Researcher: The starting design is a 79-residue helical minibinder against MutT, a NUDIX-family 8-oxo-dGTP pyrophosphatase from Anaerosolibacter.

Starting design: QPVEMDPEAQRIFDALEALIERLRNGSGSSAVSRAEVAQALSPMRQYVKRNIKNNPAARRLLRRRFRALYRLFLERRQQ

Target: MRIRCSARVIAINKDKRVLLFKYEDDSIFGSQGPIGKPFWVTPGGGVEDQETYEDAAKRELFEESGLVPVALSKCIWNRVAELNWKGELIQFQEQYYVAYVEEADIKLDNLTLEEREVYRSYEWWSVEEICNSNEIFFPNMLGELLKPIVSDDFPLQPIYID

Computed backbone of the complex, before any changes:
Amino acid sequence: MRIRCSARVIAINKDKRVLLFKYEDDSIFGSQGPIGKPFWVTPGGGVEDQETYEDAAKRELFEESGLVPVALSKCIWNRVAELNWKGELIQFQEQYYVAYVEEADIKLDNLTLEEREVYRSYEWWSVEEICNSNEIFFPNMLGELLKPIVSDDFPLQPIYID
Amino acid sequence: QPVEMDPEAQRIFDALEALIERLRNGSGSSAVSRAEVAQALSPMRQYVKRNIKNNPAARRLLRRRFRALYRLFLERRQQ
């Protein structure tokens, strides 16, 4: 089984809203089959050779949104997700960081053609909106997980999430 | 060791190096903007994607050079 190290970012603007990207990718299979519906995820991507998770978090945020963080937290969440993609089982080992951003303008000019094929939209979500939504979010229970985060109540050590 | 690069990869590399040199020299009037970093990123990402099955050494070199640029850009911005 191949392991991919990924950095994910909870980008929070001055209005305490969190940036999420909506994707639809029928090639991704969970343990129960394909997701089959659009879903919302945080910005993020693979950690490259000789790159730290923190550097990857900042870089992926910039590459996907054009945003530059004013400050970055320590890791707050660890997540292990296993996906079957084209017959290959991949274990994603994710670390989540909070990025405070001043700029709200999202720049998508740097999305690859492959990314543009599965990308649908972005939105700045309040925690209340996430909690009350019928849409699919990853990680699981994202709204509840974000409640302490937007109140600057961070865990002393990273917690493991689903 | 020197990496043989096609002309497109060389142009991307030179653009990244030029921004790195401006940041290293520290001139306030020639400070590197976010827009300039984004301009350098776009051709590099497109090149890497178009050549996903080709030119692995060039792709890796360009990725590493961009990461160096962005790290330096962030460091200067924090000062």
């Amino acid at each position: 089984m191949r392991i991919r190290c990924s950095a994910r970012v909870i980008a929070i603007n001055k209005d305490k809203r969190v940036l999420l990207f909506k994707y639809e990718d029928d090639s991704i299979f969970g343990s129960q089959g394909p997701i089959g519906k659009p879903f919302w995820v945080t910005p993020g991507g693979g950690v490259e050779d000789q790159e730290t998770y923190e550097d990857a978090a900042k870089r992926e945020l910039f590459e996907e949104s054009g945003l530059v963080p004013v400050a970055l937290s320590k890791c707050i969440w660890n997540r292990v997700a296993e996906l079957n993609w084209k017959g290959e089982l991949i274990q994603f080992q994710e670390q989540y960081y909070v990025a405070y951003v001043e700029e709200a303008d999202i720049k998508l000019d740097n999305l690859t053609l492959e990314e543009r094929e599965v990308y649908r939209s972005y939105e700045w979500w309040s925690v209340e909106e996430i909690c009350n939504s019928n849409e699919i979010f990853f990680p699981n229970m994202l709204g509840e997980l974000l409640k302490p985060i937007v109140s600057d109540d961070f865990p002393l050590q990273p917690i493991y999430i689903d | 060791q020197p990496v043989e690069m096609d002309p497109e990869a060389q142009r991307i590399f030179d653009a990244l190096e030029a921004l790195i040199e401006r940041l290293r020299n520290g001139s306030g009037s020639s400070a590197v903007s976010r827009a300039e970093v984004a301009q350098a990123l776009s051709p590099m990402r497109q090149y890497v994607k178009r050549n996903i099955k080709n030119n692995p050494a060039a792709r890796r070199l360009l990725r590493r050079r961009f990461r160096a640029l962005y790290r330096l850009f962030l460091e200067r911005r924090q000062q």

How does it sit?

Modeller: All structures and outcomes here are computed, so every binding effect is a prediction rather than a measurement. The binder's second and third helices surround target Phe62 with Arg34, Val37, Ala38, Leu41, Phe66 and Tyr70. Nearby, binder Arg45, Arg63 and Arg67 form salt bridges with target glutamates.

Researcher: The first step is A38Q+S42Y+R63N. Binder Ala38 rests on target Phe62, Ser42 makes a backbone hydrogen bond to target Asn110, and Arg63 pairs with target Glu48 and Glu63. What happens?

Modeller: The modelled interaction gets much weaker. Gln38 touches target Phe62 and Lys107, and Tyr42 meets target Asp109, but Asn63 only grazes target Glu48. The lost salt bridges may matter, though the replacements' effects are mixed together.

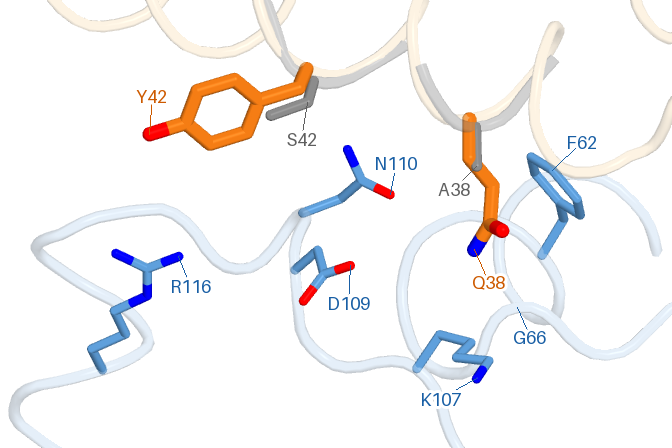
A38Q and S42Y near target Phe62, Lys107 and Asp109, with old side chains gray, new ones orange and target residues blue. These views use one predicted model apiece and draw its polar contacts as dashes; the text follows the consensus of the predictions, so the two can differ.

Researcher: What about A38S+R45W+R67E? Besides Ala38, this changes Arg45, paired with target Glu63 and Glu115, and Arg67, paired with target Glu48.

Modeller: It is far inferior by the score, with no reliable placement on the target. Removing one positive charge and reversing another probably suits this acidic surface poorly.

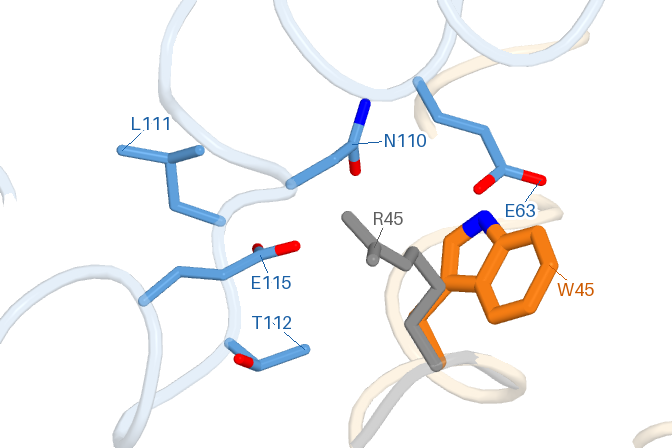
R45W overlaid on the earlier pose, near target Glu63, Asn110 and Glu115.

Researcher: And F73V, where the third helix's Phe73 just brushes target Val68?

Modeller: That is computed to be strongly unfavorable, and the docking becomes uncertain. So slight a contact doesn't explain it; the ring might support the binder's own fold.

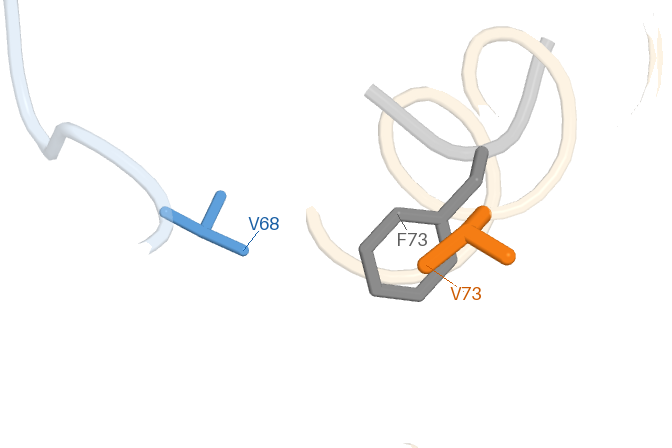
F73V beside target Val68.

Researcher: Next door, L74A shortens a leucine lying against target Lys58.

Modeller: The variant is much inferior by the score and has no dependable pose. Alanine may be too short to cover the lysine's hydrocarbon stem.

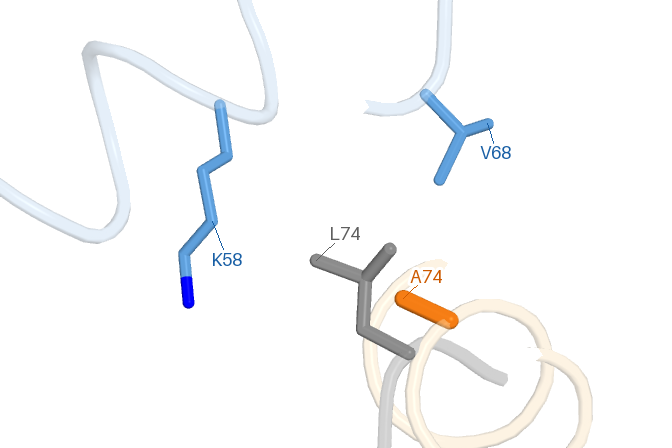
L74A with target Lys58 and Val68.

Researcher: V37I+F66I+Y70W changes three residues touching target Phe62, the two aromatics also meeting target Arg59.

Modeller: A much weaker modelled interaction results, with no clear binding position. Reshaping so much of the pocket may spoil its fit, but no single replacement can be blamed.

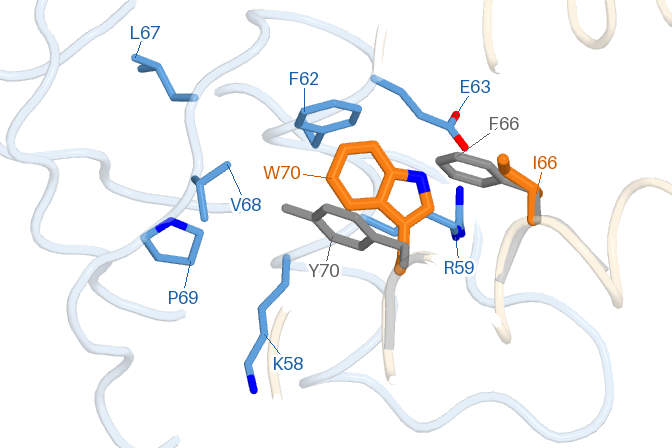
Y70W and F66I overlaid on the earlier pose, near target Lys58, Arg59 and Phe62.

Researcher: How does R63Y fare? Binder Arg63 bridges two target glutamates, but also sits near the like-charged target Arg59.

Modeller: It is computed to be highly unfavorable, leaving the placement unresolved. The salt bridges apparently outweigh any repulsion, which also fits the step containing R63N.

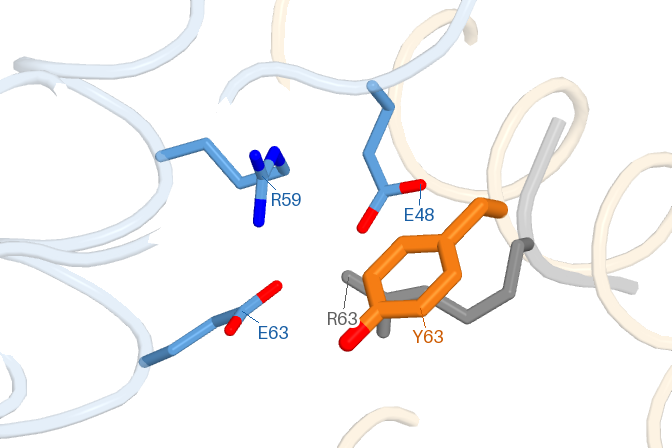
R63Y among target Glu48, Arg59 and Glu63.

Researcher: Consider N25Q+L41A+K49E. Asn25, in the first helix, has no stable target contact. Leu41 lies against target Phe62, Glu63 and Asn110, and Lys49 pairs with target Glu114.

Modeller: By the score it is far inferior, and no trustworthy pose emerges. Lost leucine packing or repulsion between glutamates could be responsible.

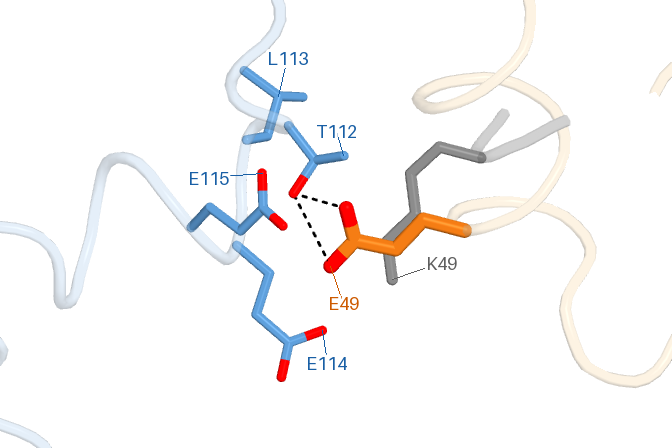
K49E near target Thr112, Glu114 and Glu115.

Researcher: Then M5L+A35D+Y70F? Neither Met5, in a loop, nor Ala35, in the second helix, steadily touches the target. Tyr70 rests on target Lys58, Arg59 and Phe62.

Modeller: The modelled interaction gets stronger, and all three carry forward into the best design so far. Asp35 forms a salt bridge with target Lys107, which binder Arg34 now touches too. Phe70 keeps the tyrosine's partners, and Leu5 stays out of the interface. The new charge pair is a plausible cause, though it isn't isolated.

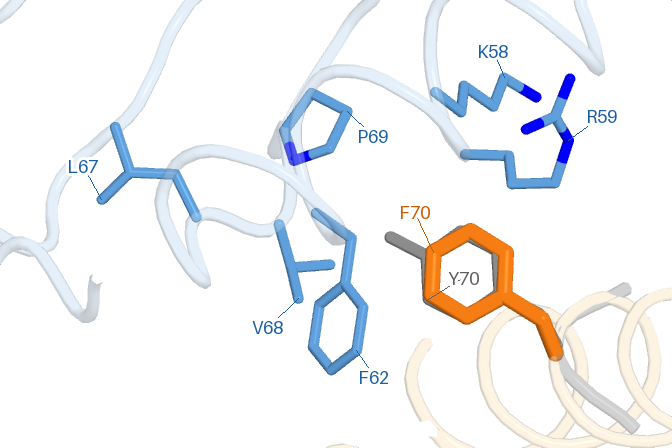
Y70F against target Lys58, Arg59 and Phe62.

Researcher: On that design, what does S42R do? The serine has its backbone hydrogen bond to target Asn110.

Modeller: The score is essentially unchanged, so serine stays. Arg42 keeps that bond, touches target Asp109 and bonds to its backbone. Holding a flexible side chain still may offset the gain.

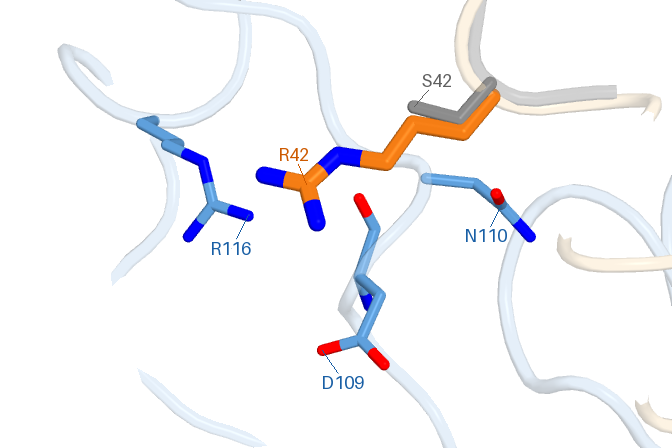
S42R near target Asp109, Asn110 and Arg116.

Researcher: And R34Y? Arg34 contacts target Phe62, Val68 and Lys107, and hydrogen-bonds to the backbone of target Gly66.

Modeller: It is computed to be very unfavorable. Tyr34 keeps those contacts, and binder Lys49 reaches target Leu113, but Ala38, Ser42 and Phe66 lose contacts with target Phe62, Asn110 and Arg59, respectively. The rigid ring may shift the whole binder.

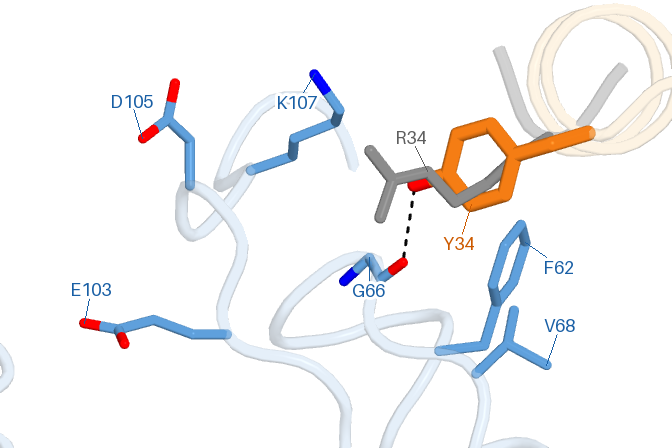
R34Y with target Phe62, Gly66, Val68 and Lys107.

Researcher: V37A+A38G+Q46E trims two residues on target Phe62 and changes Gln46, which has no regular target partner.

Modeller: This is inferior by the score. Glu46 bonds to the backbone of target Leu113 and Ala37 still meets target Phe62, but Gly38 hardly reaches it. Thinner packing or glycine's poor helix propensity may contribute.

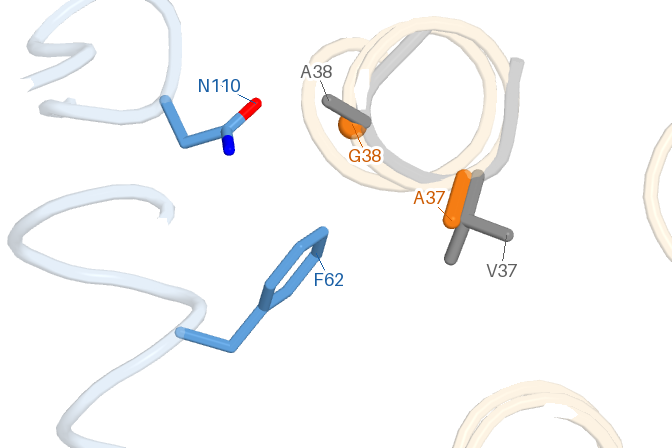
A38G and V37A near target Phe62 and Asn110.

Researcher: What about V37A alone, at that same contact with target Phe62?

Modeller: The modelled interaction again gets weaker. Ala37 retains the contact and binder Phe73 settles against target Val68, yet valine probably fills the space better. This replacement could account for much of the preceding loss.

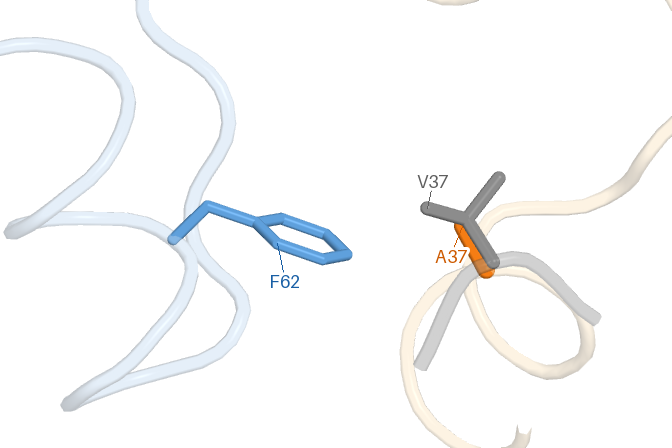
V37A beside target Phe62.

Researcher: R34W+D35N+R63F alters Arg34, on target Phe62 and Val68, along with Asp35 and Arg63, which pair with target Lys107 and the two target glutamates, respectively.

Modeller: It is far inferior by the score, without a credible docked arrangement. Lost salt bridges are a likely cause, and aromatics at binder positions 34 and 63 have each fared badly alone.

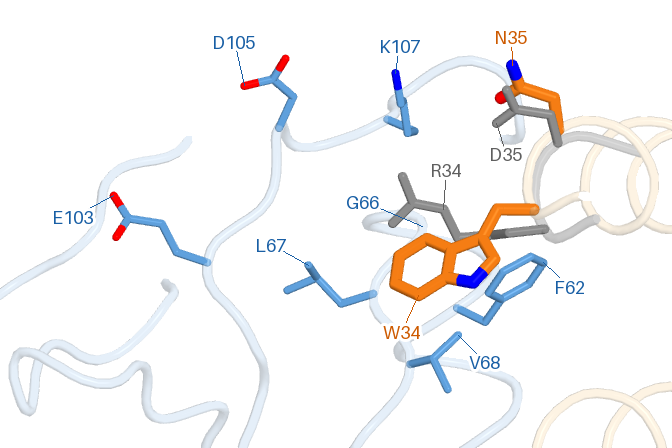
R34W and D35N near target Phe62, Val68 and Lys107.

Researcher: How about F70V+F73Y+R77G? Phe70 covers target Lys58, Arg59 and Phe62, while Phe73 skims target Val68 and Arg77 leans on it.

Modeller: The combination is computed to be strongly unfavorable, and its pose is uncertain. Valine offers less surface and glycine may loosen the third helix, but the effects can't be separated.

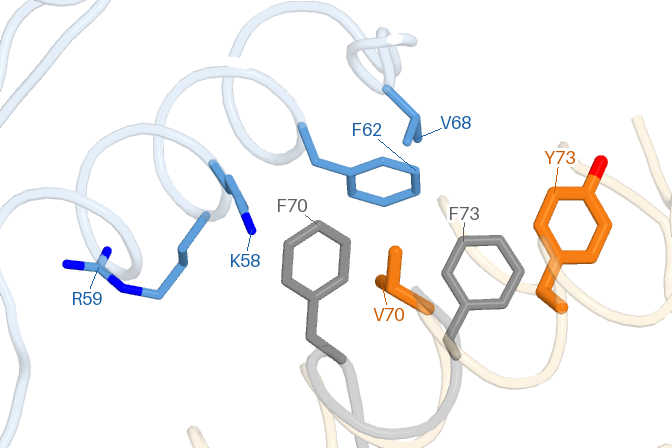
F70V and F73Y with target Lys58, Arg59, Phe62 and Val68.

Researcher: F66W enlarges a ring that touches target Arg59 and Phe62.

Modeller: The modelled interaction stays about level, so Phe66 remains. Trp66 holds on to target Phe62 and hydrogen-bonds to target Glu63, but leaves target Arg59, while binder Arg34 loses its packing against target Lys107. These changes may cancel.

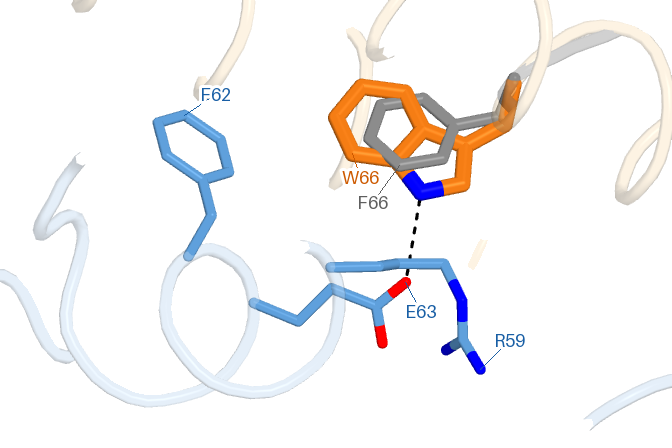
F66W among target Arg59, Phe62 and Glu63.

Researcher: And K49A? In the best design so far, the second helix's Lys49 only grazes target Glu114.

Modeller: It is superior by the score and carries forward. Ala49 sits against target Thr112, while binder Ser42 and Gln46 gain hydrogen bonds to the backbones of target Asp109 and Leu111. A small side chain seems to let the helix nestle against this loop.

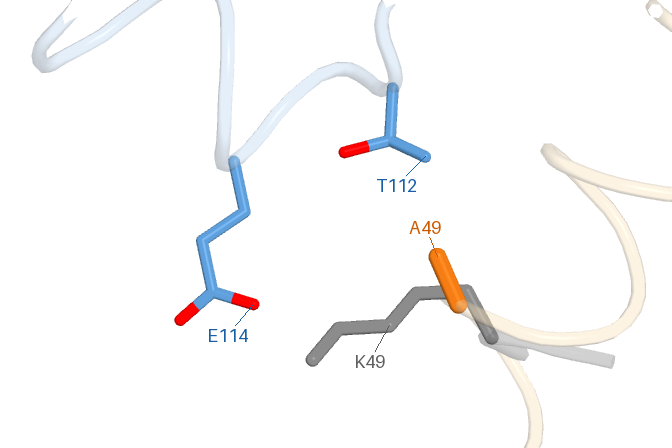
K49A near target Thr112 and Glu114.

Researcher: What does M44K do from there? Met44, also in the second helix, has no lasting target contact.

Modeller: The modelled interaction gets far weaker, and the binder can't be placed reliably. Interface contacts don't explain this; a charge might disturb packing between the binder's helices.

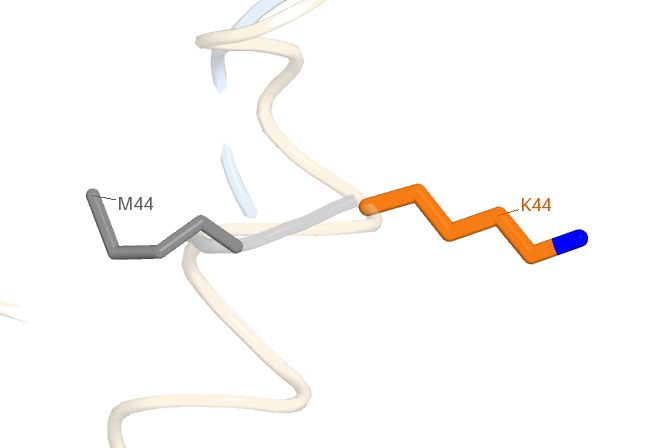
M44K overlaid on the earlier pose, with no target residue close enough to draw.

Researcher: Which design is best overall?

Modeller: The one carrying M5L+A35D+K49A+Y70F, which is superior to the start by the score and has a confidently predicted interface.

Final design: QPVELDPEAQRIFDALEALIERLRNGSGSSAVSRDEVAQALSPMRQYVARNIKNNPAARRLLRRRFRALFRLFLERRQQ

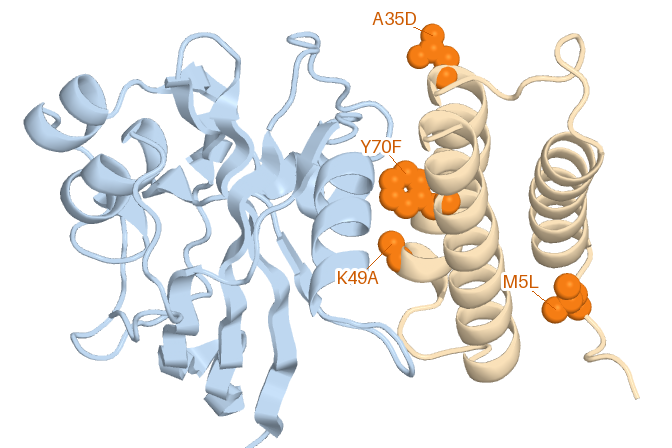
The final complex, with the target pale blue, the binder pale orange and side chains that differ from the start as orange spheres.

Researcher: So what does this target want from a binder?

Modeller: The predictions favor a snug hydrophobic pocket around target Phe62, built from binder Val37, Ala38, Leu41 and aromatic rings at 66 and 70, with Leu74 against target Lys58. Around it they favor matching charges: binder arginines at 45, 63 and 67 facing glutamates, and possibly Asp35 facing target Lys107. Binder position 34 prefers arginine to the aromatics tried, and 49 does better with a small alanine beside the target's loop.

They argue against removing the central salt bridges, shrinking the packing residues, or disturbing binder Met44 and Phe73, which matter despite little or no target contact. An added hydrogen bond, as with Arg42 or Trp66, does not by itself ensure stronger predicted binding.